The target is a putative addiction module antidote protein from *Ottowia beijingensis*, and the sequence shown may be one domain of it.

Target sequence: MALELQDEQRTIRIKTRPFDMANYLGSEAEITEYLRQALEDGDPAELAAALGDIARARGMTQLARDTGLSRESLYESLSGERAPSSETLFKVIRAMGYKLSLQARP

The binder is a nanobody, numbered straight along its chain rather than by an antibody scheme.

Starting binder sequence: QVQLQESGGGLVQPGGSLRLSCAASGSTLSGKKVGWYRQAPGKQREPVAISIFTNRGIYAEPVKGRFTISRDNAQNKVYLQMNSLKPEDTAVYYCWLAPYLRDDESWGQGTQVTVSS

Modelled complex:
């Protein structure tokens, strides 16, 4: 994958199918950095969309099992169209194996 | 039903600048991937810049450091600031909205950018 997620200038390779961010999240390091960037922006809809990209990259069926939510509910909640409930966000983040922590901004 | 309308193309000398705008209607841009592709004569359409978050973009290697994508979700617009233009940047530039749920990707009609001395 030519996409480099850790700097302001990233490379995109041409593909024959529509762009899908999930196709650029091939390692846990890439996934973790992508999530960090989404959280830095602070927009709940963008965070939800990022979690949706990660869910598609890792497997939506497994996430549904781990959260206790239906695949349809997850697809809708993580679409990025609108902000999901805080309950859904916390369930998904925990199921993905992350802890939330706070760091004061400078 | 999503419609994308580009503007801001034109003829410019090498080293010059242009700012492209894309106005979206029929759907909001918030939370979606939106950006710019280009197609030079005889070449395949290629991605140029994609806004993945409101304050974050992904850029093709040839345009890194020269082009900046931005968006205004409240006005439902996306912009491409193109600086230090080169003849190789000559192309039709298309606004693009990524597939969403059951909706296919959407394309604008394109705006011509010509960089020549």

Every structure and binding effect described here is computed by a model; none has been measured.

The first design makes one swap in the binder's CDR2 loop, phenylalanine 53 to leucine. Phe53 lies against the target's helices, packing on Tyr34, Gln37, Ala38, Glu46 and Ala50. Predicted affinity decreases sharply, so the starting binder remains the working design. The model cannot place Leu53 reliably, so its contacts are unknown. A likely reason is that leucine is smaller and lacks the aromatic ring that filled this site.

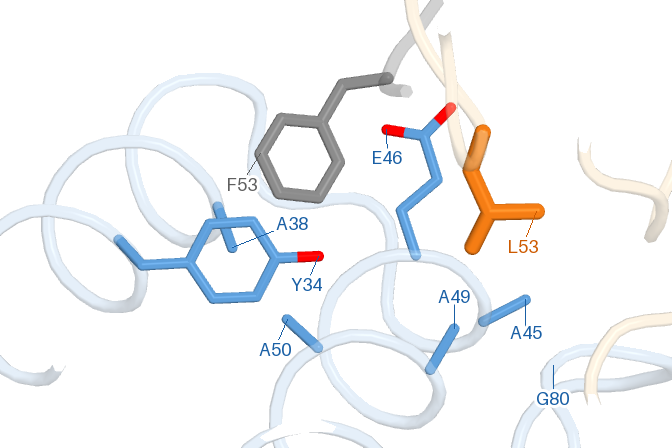
Phenylalanine 53 to leucine, with the old side chain in gray, the new one in orange and target residues including Tyr34, Ala38 and Glu46 in blue. Dashes in these pictures mark polar contacts in a single prediction; the text follows the consensus of the predictions, so the two can differ.

The next design changes the same residue, phenylalanine 53 to tyrosine. The old ring has the same helix neighbors as before. The swap is predicted to be deleterious, and Phe53 stays. Tyrosine's position is also uncertain. It keeps the ring but adds a hydroxyl, and that polar group may sit poorly where a purely hydrophobic ring was packed.

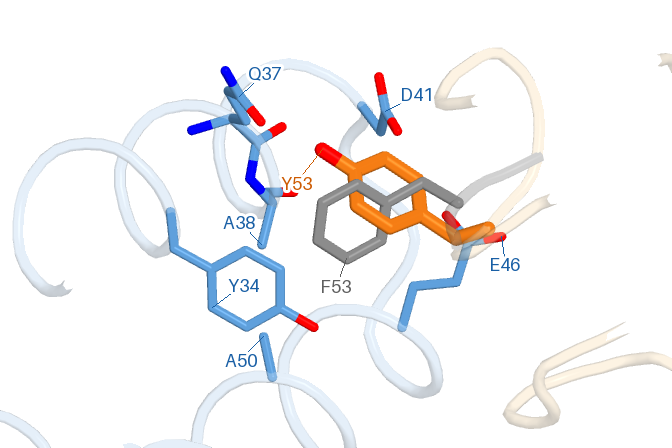
Phenylalanine 53 to tyrosine, laid onto the earlier design's pose, near target residues Tyr34, Gln37, Ala38 and Glu46.

Attention moves to CDR3, with alanine 98 to tyrosine. Ala98 makes no steady contact with the target. The calculation favors this swap, and Tyr98 joins the working design. The new side chain packs on the target's Phe19 and hydrogen-bonds to Asp20 and Arg56. The pose shifts too: binder Tyr37 gains a hydrogen bond to the backbone of Phe19, while binder Arg56 loses its salt bridge with Glu40. Tyrosine probably helps by offering both an aromatic face and a polar group where alanine offered neither.

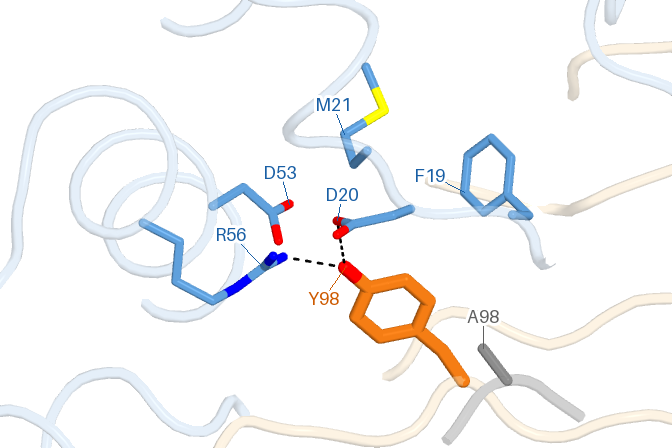
Alanine 98 to tyrosine, near target residues Phe19, Asp20, Met21, Asp53 and Arg56.

Back in CDR2, the next design swaps isoleucine 58 to phenylalanine. Ile58 packs on the target's Phe19. The swap is expected to hurt badly, and isoleucine is kept. The model gives no trustworthy position for Phe58. The broad, rigid ring may simply be too large for a space that suited a compact aliphatic chain.

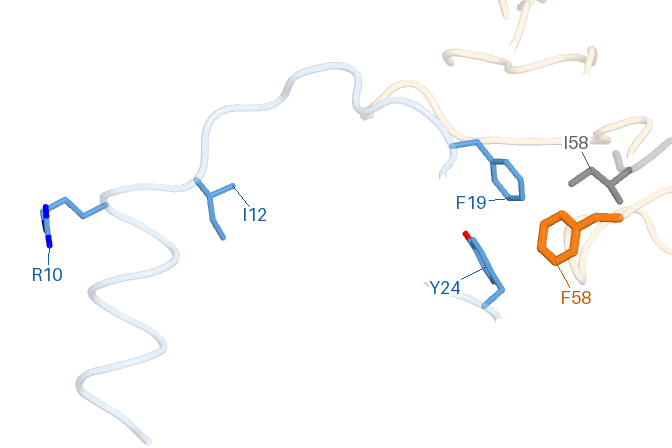
Isoleucine 58 to phenylalanine, near target residues Arg10, Ile12, Phe19 and Tyr24.

In CDR3, tyrosine 100 to glycine removes a whole side chain, one that packs on the target's Ala49 and Ser79. This is predicted to be beneficial, and Gly100 is carried forward. Glycine itself touches nothing steadily, but its neighbors gain: Tyr98 now packs on Asp20 and hydrogen-bonds to the backbone of Met21, and Arg102 packs on Ser79. Perhaps losing the bulky ring gives the loop room to settle closer.

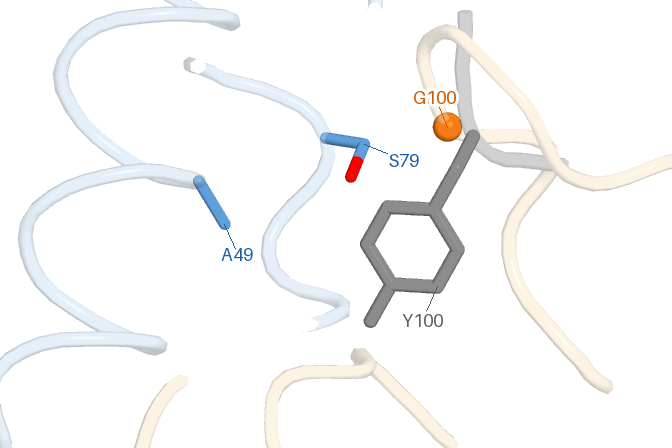
Tyrosine 100 to glycine, near target residues Ala49 and Ser79.

The next design swaps isoleucine 52 to proline in CDR2, where Ile52 packs on the target's Tyr34. The calculation strongly disfavors it, and the working design is unchanged. Pro52 still packs on Tyr34, but the pose shifts. Lys33 loses its hydrogen bond to Tyr34, Tyr37 loses its bond to the backbone of Phe19, and Ile58 moves from Phe19 to Met21. Proline's rigid ring restricts the backbone, which may disturb the loop.

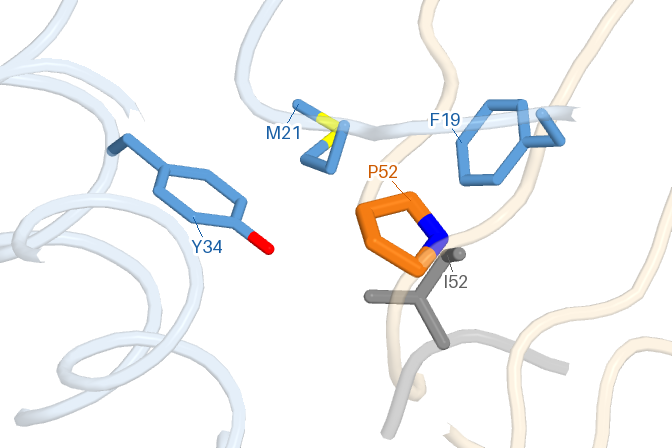
Isoleucine 52 to proline, near target residues Phe19, Met21 and Tyr34.

Still in CDR2, arginine 56 becomes phenylalanine. Arg56 packs on the target's Gln37 and forms a salt bridge with Asp41. Predicted affinity decreases by a wide margin, so arginine stays. Phe56 still packs on Gln37 but cannot pair with the acid, and that lost charge is the likeliest cost. The shifted pose also drops the hydrogen bonds from Lys33 to Tyr34, from Tyr37 to the backbone of Phe19 and from Tyr98 to Asp20.

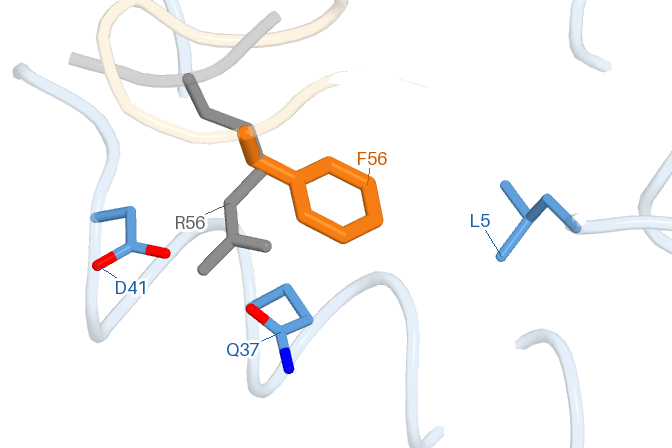
Arginine 56 to phenylalanine, near target residues Leu5, Gln37 and Asp41.

Next door, glycine 57 becomes leucine. Gly57 has no steady contact with the target. The swap is predicted to be highly deleterious, and glycine is retained. Leu57 has no dependable position, so the contacts do not explain the result. One possibility is that the loop relies on glycine's small size and flexibility here.

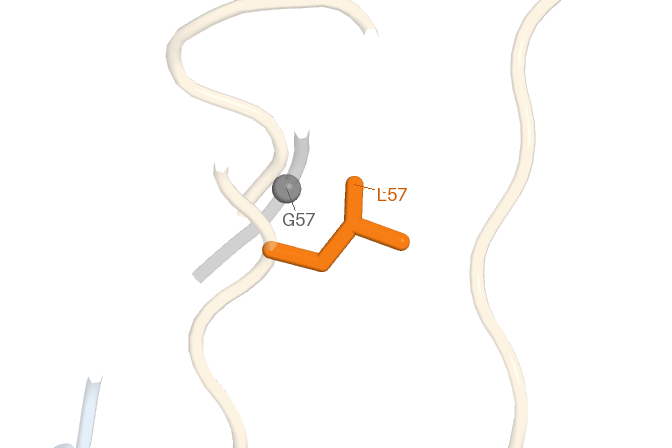
Glycine 57 to leucine, where no target residue is close enough to be drawn.

The next design combines three swaps: arginine 56 to phenylalanine, proline 99 to arginine and arginine 102 to leucine. Arg56 contacts Gln37 and Asp41 as before, Pro99 touches nothing steadily, and Arg102 packs on Tyr75 and Ser79 while forming a salt bridge with Glu76. The set is expected to hurt severely and is set aside. Phe56 packs on Tyr34 and Gln37, Arg99 only grazes Glu81, and Leu102 has no steady contact. Tyr98 also loses its packing on Phe19. Two salt bridges to target acids disappear, a plausible cost, but the effects of the three swaps cannot be separated.

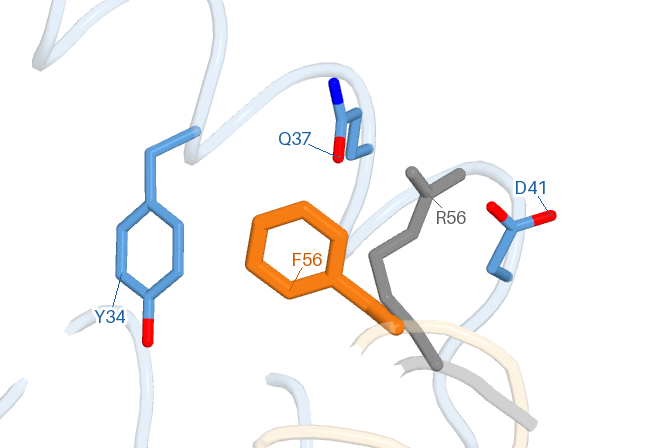
Arginine 56 to phenylalanine, from the three-swap design, near target residues Tyr34, Gln37 and Asp41.

Position 98 comes up again, this time as tyrosine 98 to leucine. In the working design Tyr98 packs on Phe19, Asp20 and Met21, and hydrogen-bonds to Asp20, Arg56 and the backbone of Met21. The calculation disfavors the swap heavily, and tyrosine remains. Leu98 has little more than a glancing contact with Phe19. Leucine has neither an aromatic ring nor a hydroxyl, which fits the loss.

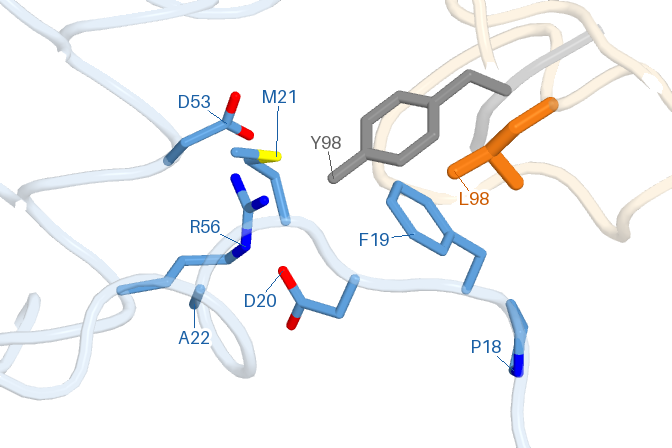
Tyrosine 98 to leucine, near target residues Phe19, Asp20, Met21 and Arg56.

Another triple follows: arginine 56 to phenylalanine, isoleucine 58 to leucine and leucine 101 to methionine. Arg56 pairs with Asp41, Ile58 packs on Phe19, and Leu101 packs on the target's Gly52, Met60, Tyr75 and Leu78. Predicted affinity drops steeply, and none of the three is kept. Leu58 reaches Phe19, Met21 and Tyr24, and Met101 keeps all of leucine's neighbors. Losing the arginine's charge is the likeliest problem, since that swap also hurt alone, but this design does not isolate it.

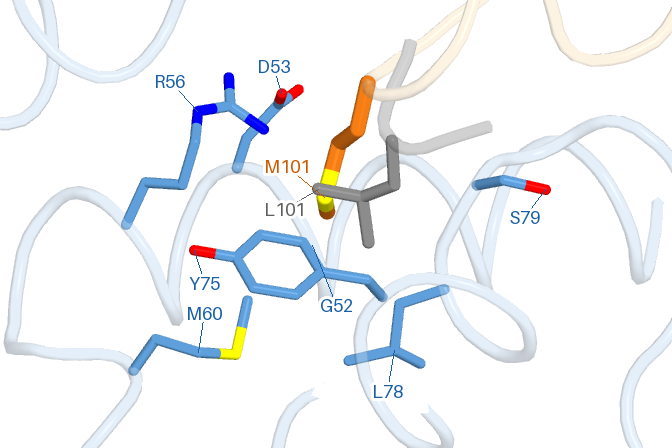
Leucine 101 to methionine, from the three-swap design, near target residues Gly52, Met60, Tyr75 and Leu78.

Tryptophan 96 to methionine is a single swap in CDR3, where Trp96 packs on the target's Phe19. It is predicted to be deleterious, and tryptophan stays. Met96 makes no steady contact, and in the shifted pose Tyr98 loses its contacts with Asp20 and the backbone of Met21. Methionine is slimmer and not aromatic, so it is probably a weaker partner for the phenylalanine ring.

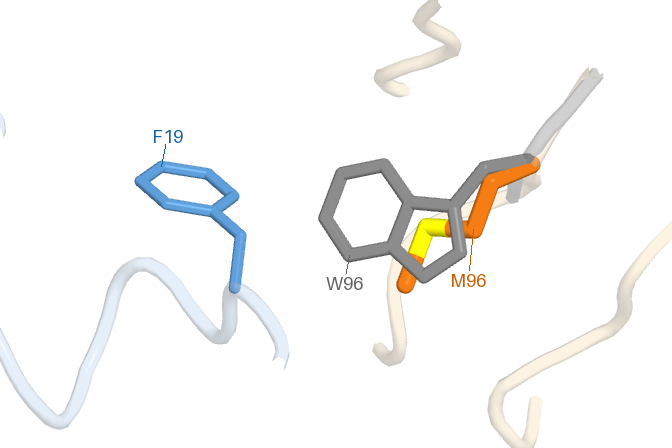
Tryptophan 96 to methionine, with the old binder laid onto the new pose, near target residue Phe19.

The next design swaps phenylalanine 53 to tyrosine, arginine 56 to serine and leucine 101 to arginine. Phe53 packs among Tyr34, Gln37, Ala38, Gly42, Glu46 and Ala50, while Arg56 and Leu101 have the contacts already described. The set is strongly disfavored by the calculation and goes no further. None of the new side chains is placed with confidence. The swaps add polarity at two hydrophobic positions and remove a charge facing an acid, but their shares cannot be told apart.

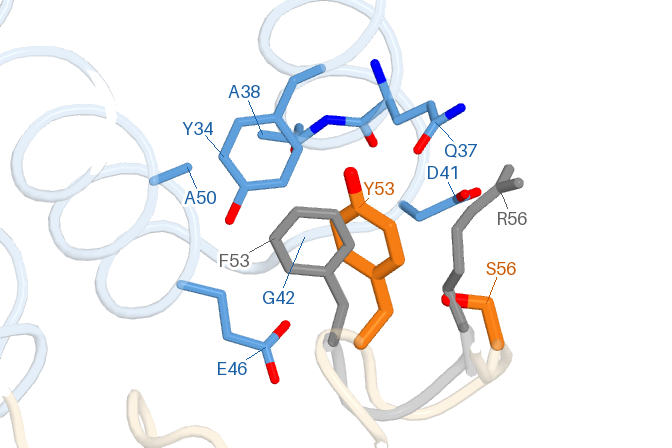
Phenylalanine 53 to tyrosine and arginine 56 to serine, laid onto the earlier design's pose, near target residues Tyr34, Gln37, Asp41 and Glu46.

Phenylalanine 53 to tyrosine is then tried alone in the current working design, where Phe53 has that same set of neighbors. It is expected to hurt greatly, and phenylalanine holds its place. The new ring's position is again unclear. As in the original background, the added hydroxyl is the likely burden.

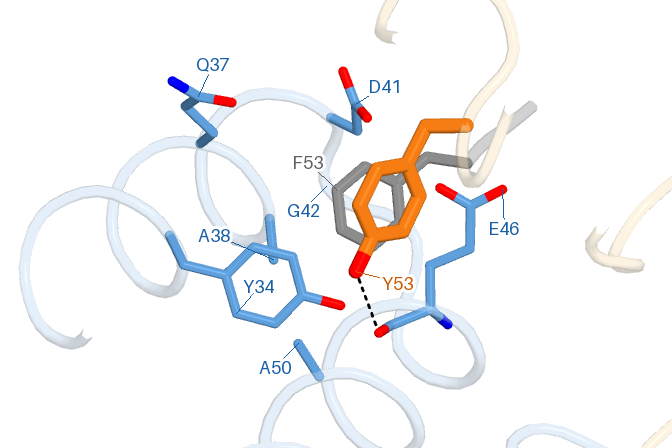
Phenylalanine 53 to tyrosine in the later working design, near target residues Tyr34, Gln37, Gly42 and Glu46.

The same position now goes from phenylalanine 53 to lysine, with the old contacts unchanged. Predicted affinity decreases sharply once more, and Phe53 is kept. Lysine's position is not resolved with confidence. Although target acids are nearby, a flexible charged chain is probably a poor replacement for a packed hydrophobic ring.

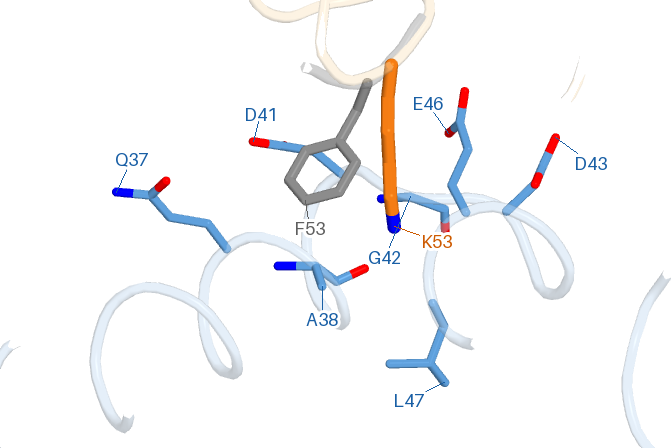
Phenylalanine 53 to lysine, laid onto the earlier design's pose, near target residues Gln37, Asp41, Asp43 and Glu46.

A further triple swaps phenylalanine 53 to glutamine, asparagine 55 to histidine and tyrosine 98 to tryptophan. Phe53 and Tyr98 hold their established contacts, while Asn55 just brushes Asp41. The combination is predicted to be deleterious, and the working design stands. Gln53 packs on Tyr34 and hydrogen-bonds to its backbone, His55 packs on and hydrogen-bonds to Asp41, and Trp98 packs only on Phe19. The gains at 55 may not repay the hydrophobic packing lost at 53, though no swap is isolated.

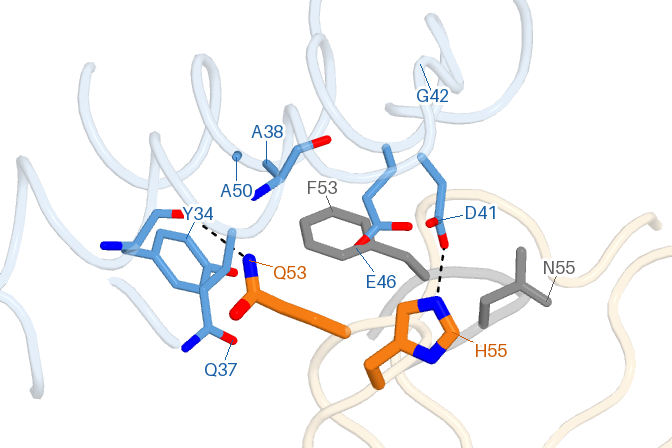
Phenylalanine 53 to glutamine and asparagine 55 to histidine, near target residues Tyr34, Gln37, Asp41 and Glu46.

Leucine 101 to phenylalanine is tested alone. Leu101 packs on Gly52, Met60, Tyr75 and Leu78. The calculation disfavors the swap, so leucine remains. Phe101 packs on the target's Arg56 and Tyr75 instead, and the shifted pose costs Ile58 its packing on Phe19. A stiff, bulky ring may fit less easily here than a flexible aliphatic chain.

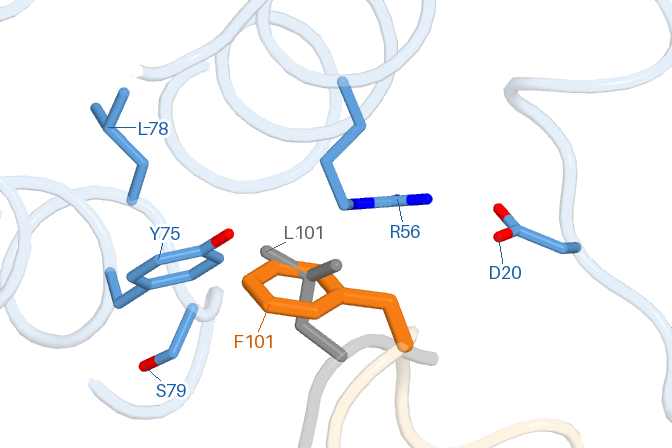
Leucine 101 to phenylalanine, with the old binder laid onto the new pose, near target residues Arg56, Tyr75 and Leu78.

The next design swaps phenylalanine 53 to leucine, leucine 101 to isoleucine and arginine 102 to tyrosine. Phe53 and Leu101 have their usual neighbors, and Arg102 packs on Tyr75 and Ser79 and pairs with Glu76. Predicted affinity decreases, and the set is dropped. Leu53 keeps Tyr34, Gln37, Ala38 and Glu46, Ile101 packs on Arg56 and Tyr75, and Tyr102 packs on Tyr75. Losing the charge opposite Glu76 may contribute, but the swaps are not separated.

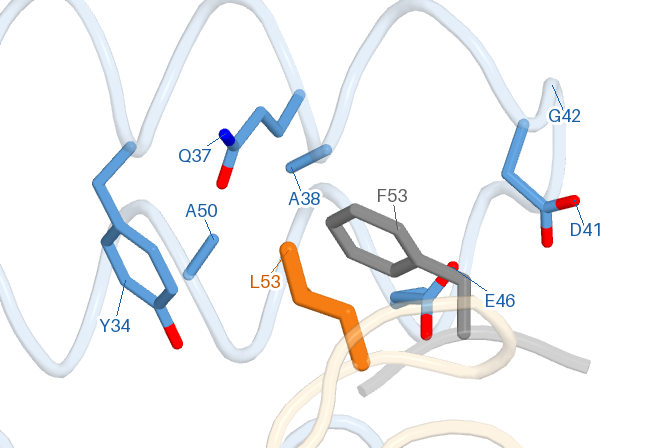
Phenylalanine 53 to leucine, from the three-swap design, near target residues Tyr34, Gln37, Ala38 and Glu46.

Another design combines phenylalanine 53 to leucine, isoleucine 58 to leucine and leucine 101 to methionine. Before the swaps, Phe53 packs in its helix site, Ile58 on Phe19, and Leu101 on Gly52, Met60, Tyr75 and Leu78. The combination is favored by the calculation, and all three swaps enter the working design. Leu53 keeps most of its predecessor's neighbors, Leu58 packs on Phe19 and Tyr24, and Met101 on Arg56 and Tyr75. In the shifted pose, Ser30 gains a hydrogen bond to Asp43. Flexible aliphatic chains may adapt to one another here, but credit belongs to the set.

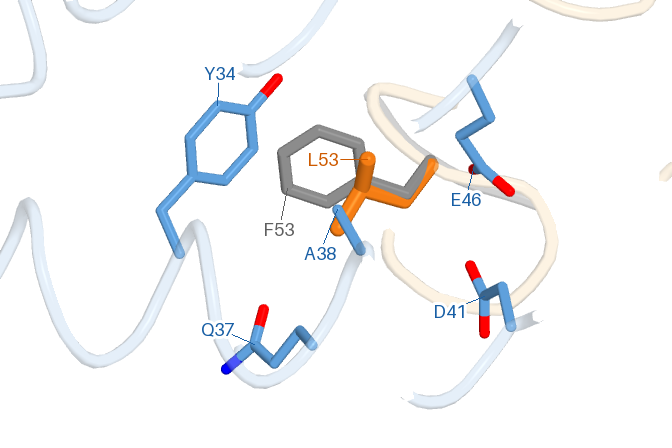
Phenylalanine 53 to leucine, from the three-swap design, with the old binder laid onto the new pose near target residues Tyr34, Gln37, Ala38, Asp41 and Glu46.

That last design is the overall best, with predicted affinity far above the starting binder's. It carries Leu53, Leu58, Tyr98, Gly100 and Met101, and the model is moderately confident in its interface.

Final binder sequence: QVQLQESGGGLVQPGGSLRLSCAASGSTLSGKKVGWYRQAPGKQREPVAISILTNRGLYAEPVKGRFTISRDNAQNKVYLQMNSLKPEDTAVYYCWLYPGMRDDESWGQGTQVTVSS

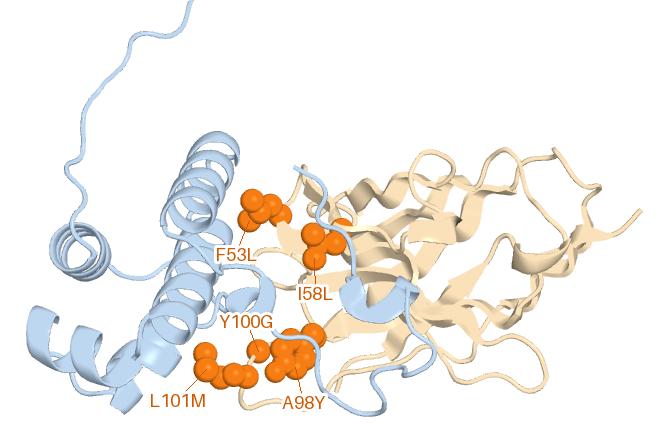
The whole final complex, with the target in pale blue, the binder in pale orange and the side chains that differ from the start as orange spheres.

What does this target want from a binder? The predictions favor aromatic side chains around its exposed Phe19: tryptophan at 96 and tyrosine at 98. Methionine at 96 and leucine at 98 both look worse. Position 58, which also meets Phe19, favors an aliphatic chain over phenylalanine.

Against the helix residues Tyr34, Gln37, Ala38 and Glu46, position 53 needs a hydrophobic side chain without added polarity. Phenylalanine serves in the earlier designs. Leucine hurts alone in the starting binder but belongs to the best combination, so its value appears to depend on its partners. Tyrosine and lysine are best avoided. At 101, leucine and methionine are the better-supported choices, and phenylalanine is disfavored.

The target's acids favor polar or positive partners. Arginine at 56 is worth keeping, since phenylalanine there is costly, although the final model no longer shows its salt bridge with Asp41. In that model Lys33 pairs with Asp53, Lys32 with Glu81, and Thr54 and Asn55 hydrogen-bond to acids on the helices. None of these four was tested alone. Two like-charge pairs also remain, binder Arg56 near target Arg36 and binder Asp103 near target Glu81, and they are possible weak points.

Finally, the predictions favor leaving the loops their shape: no proline at 52, glycine kept at 57, and glycine rather than tyrosine at 100. A residue that touches nothing can still matter to those that do.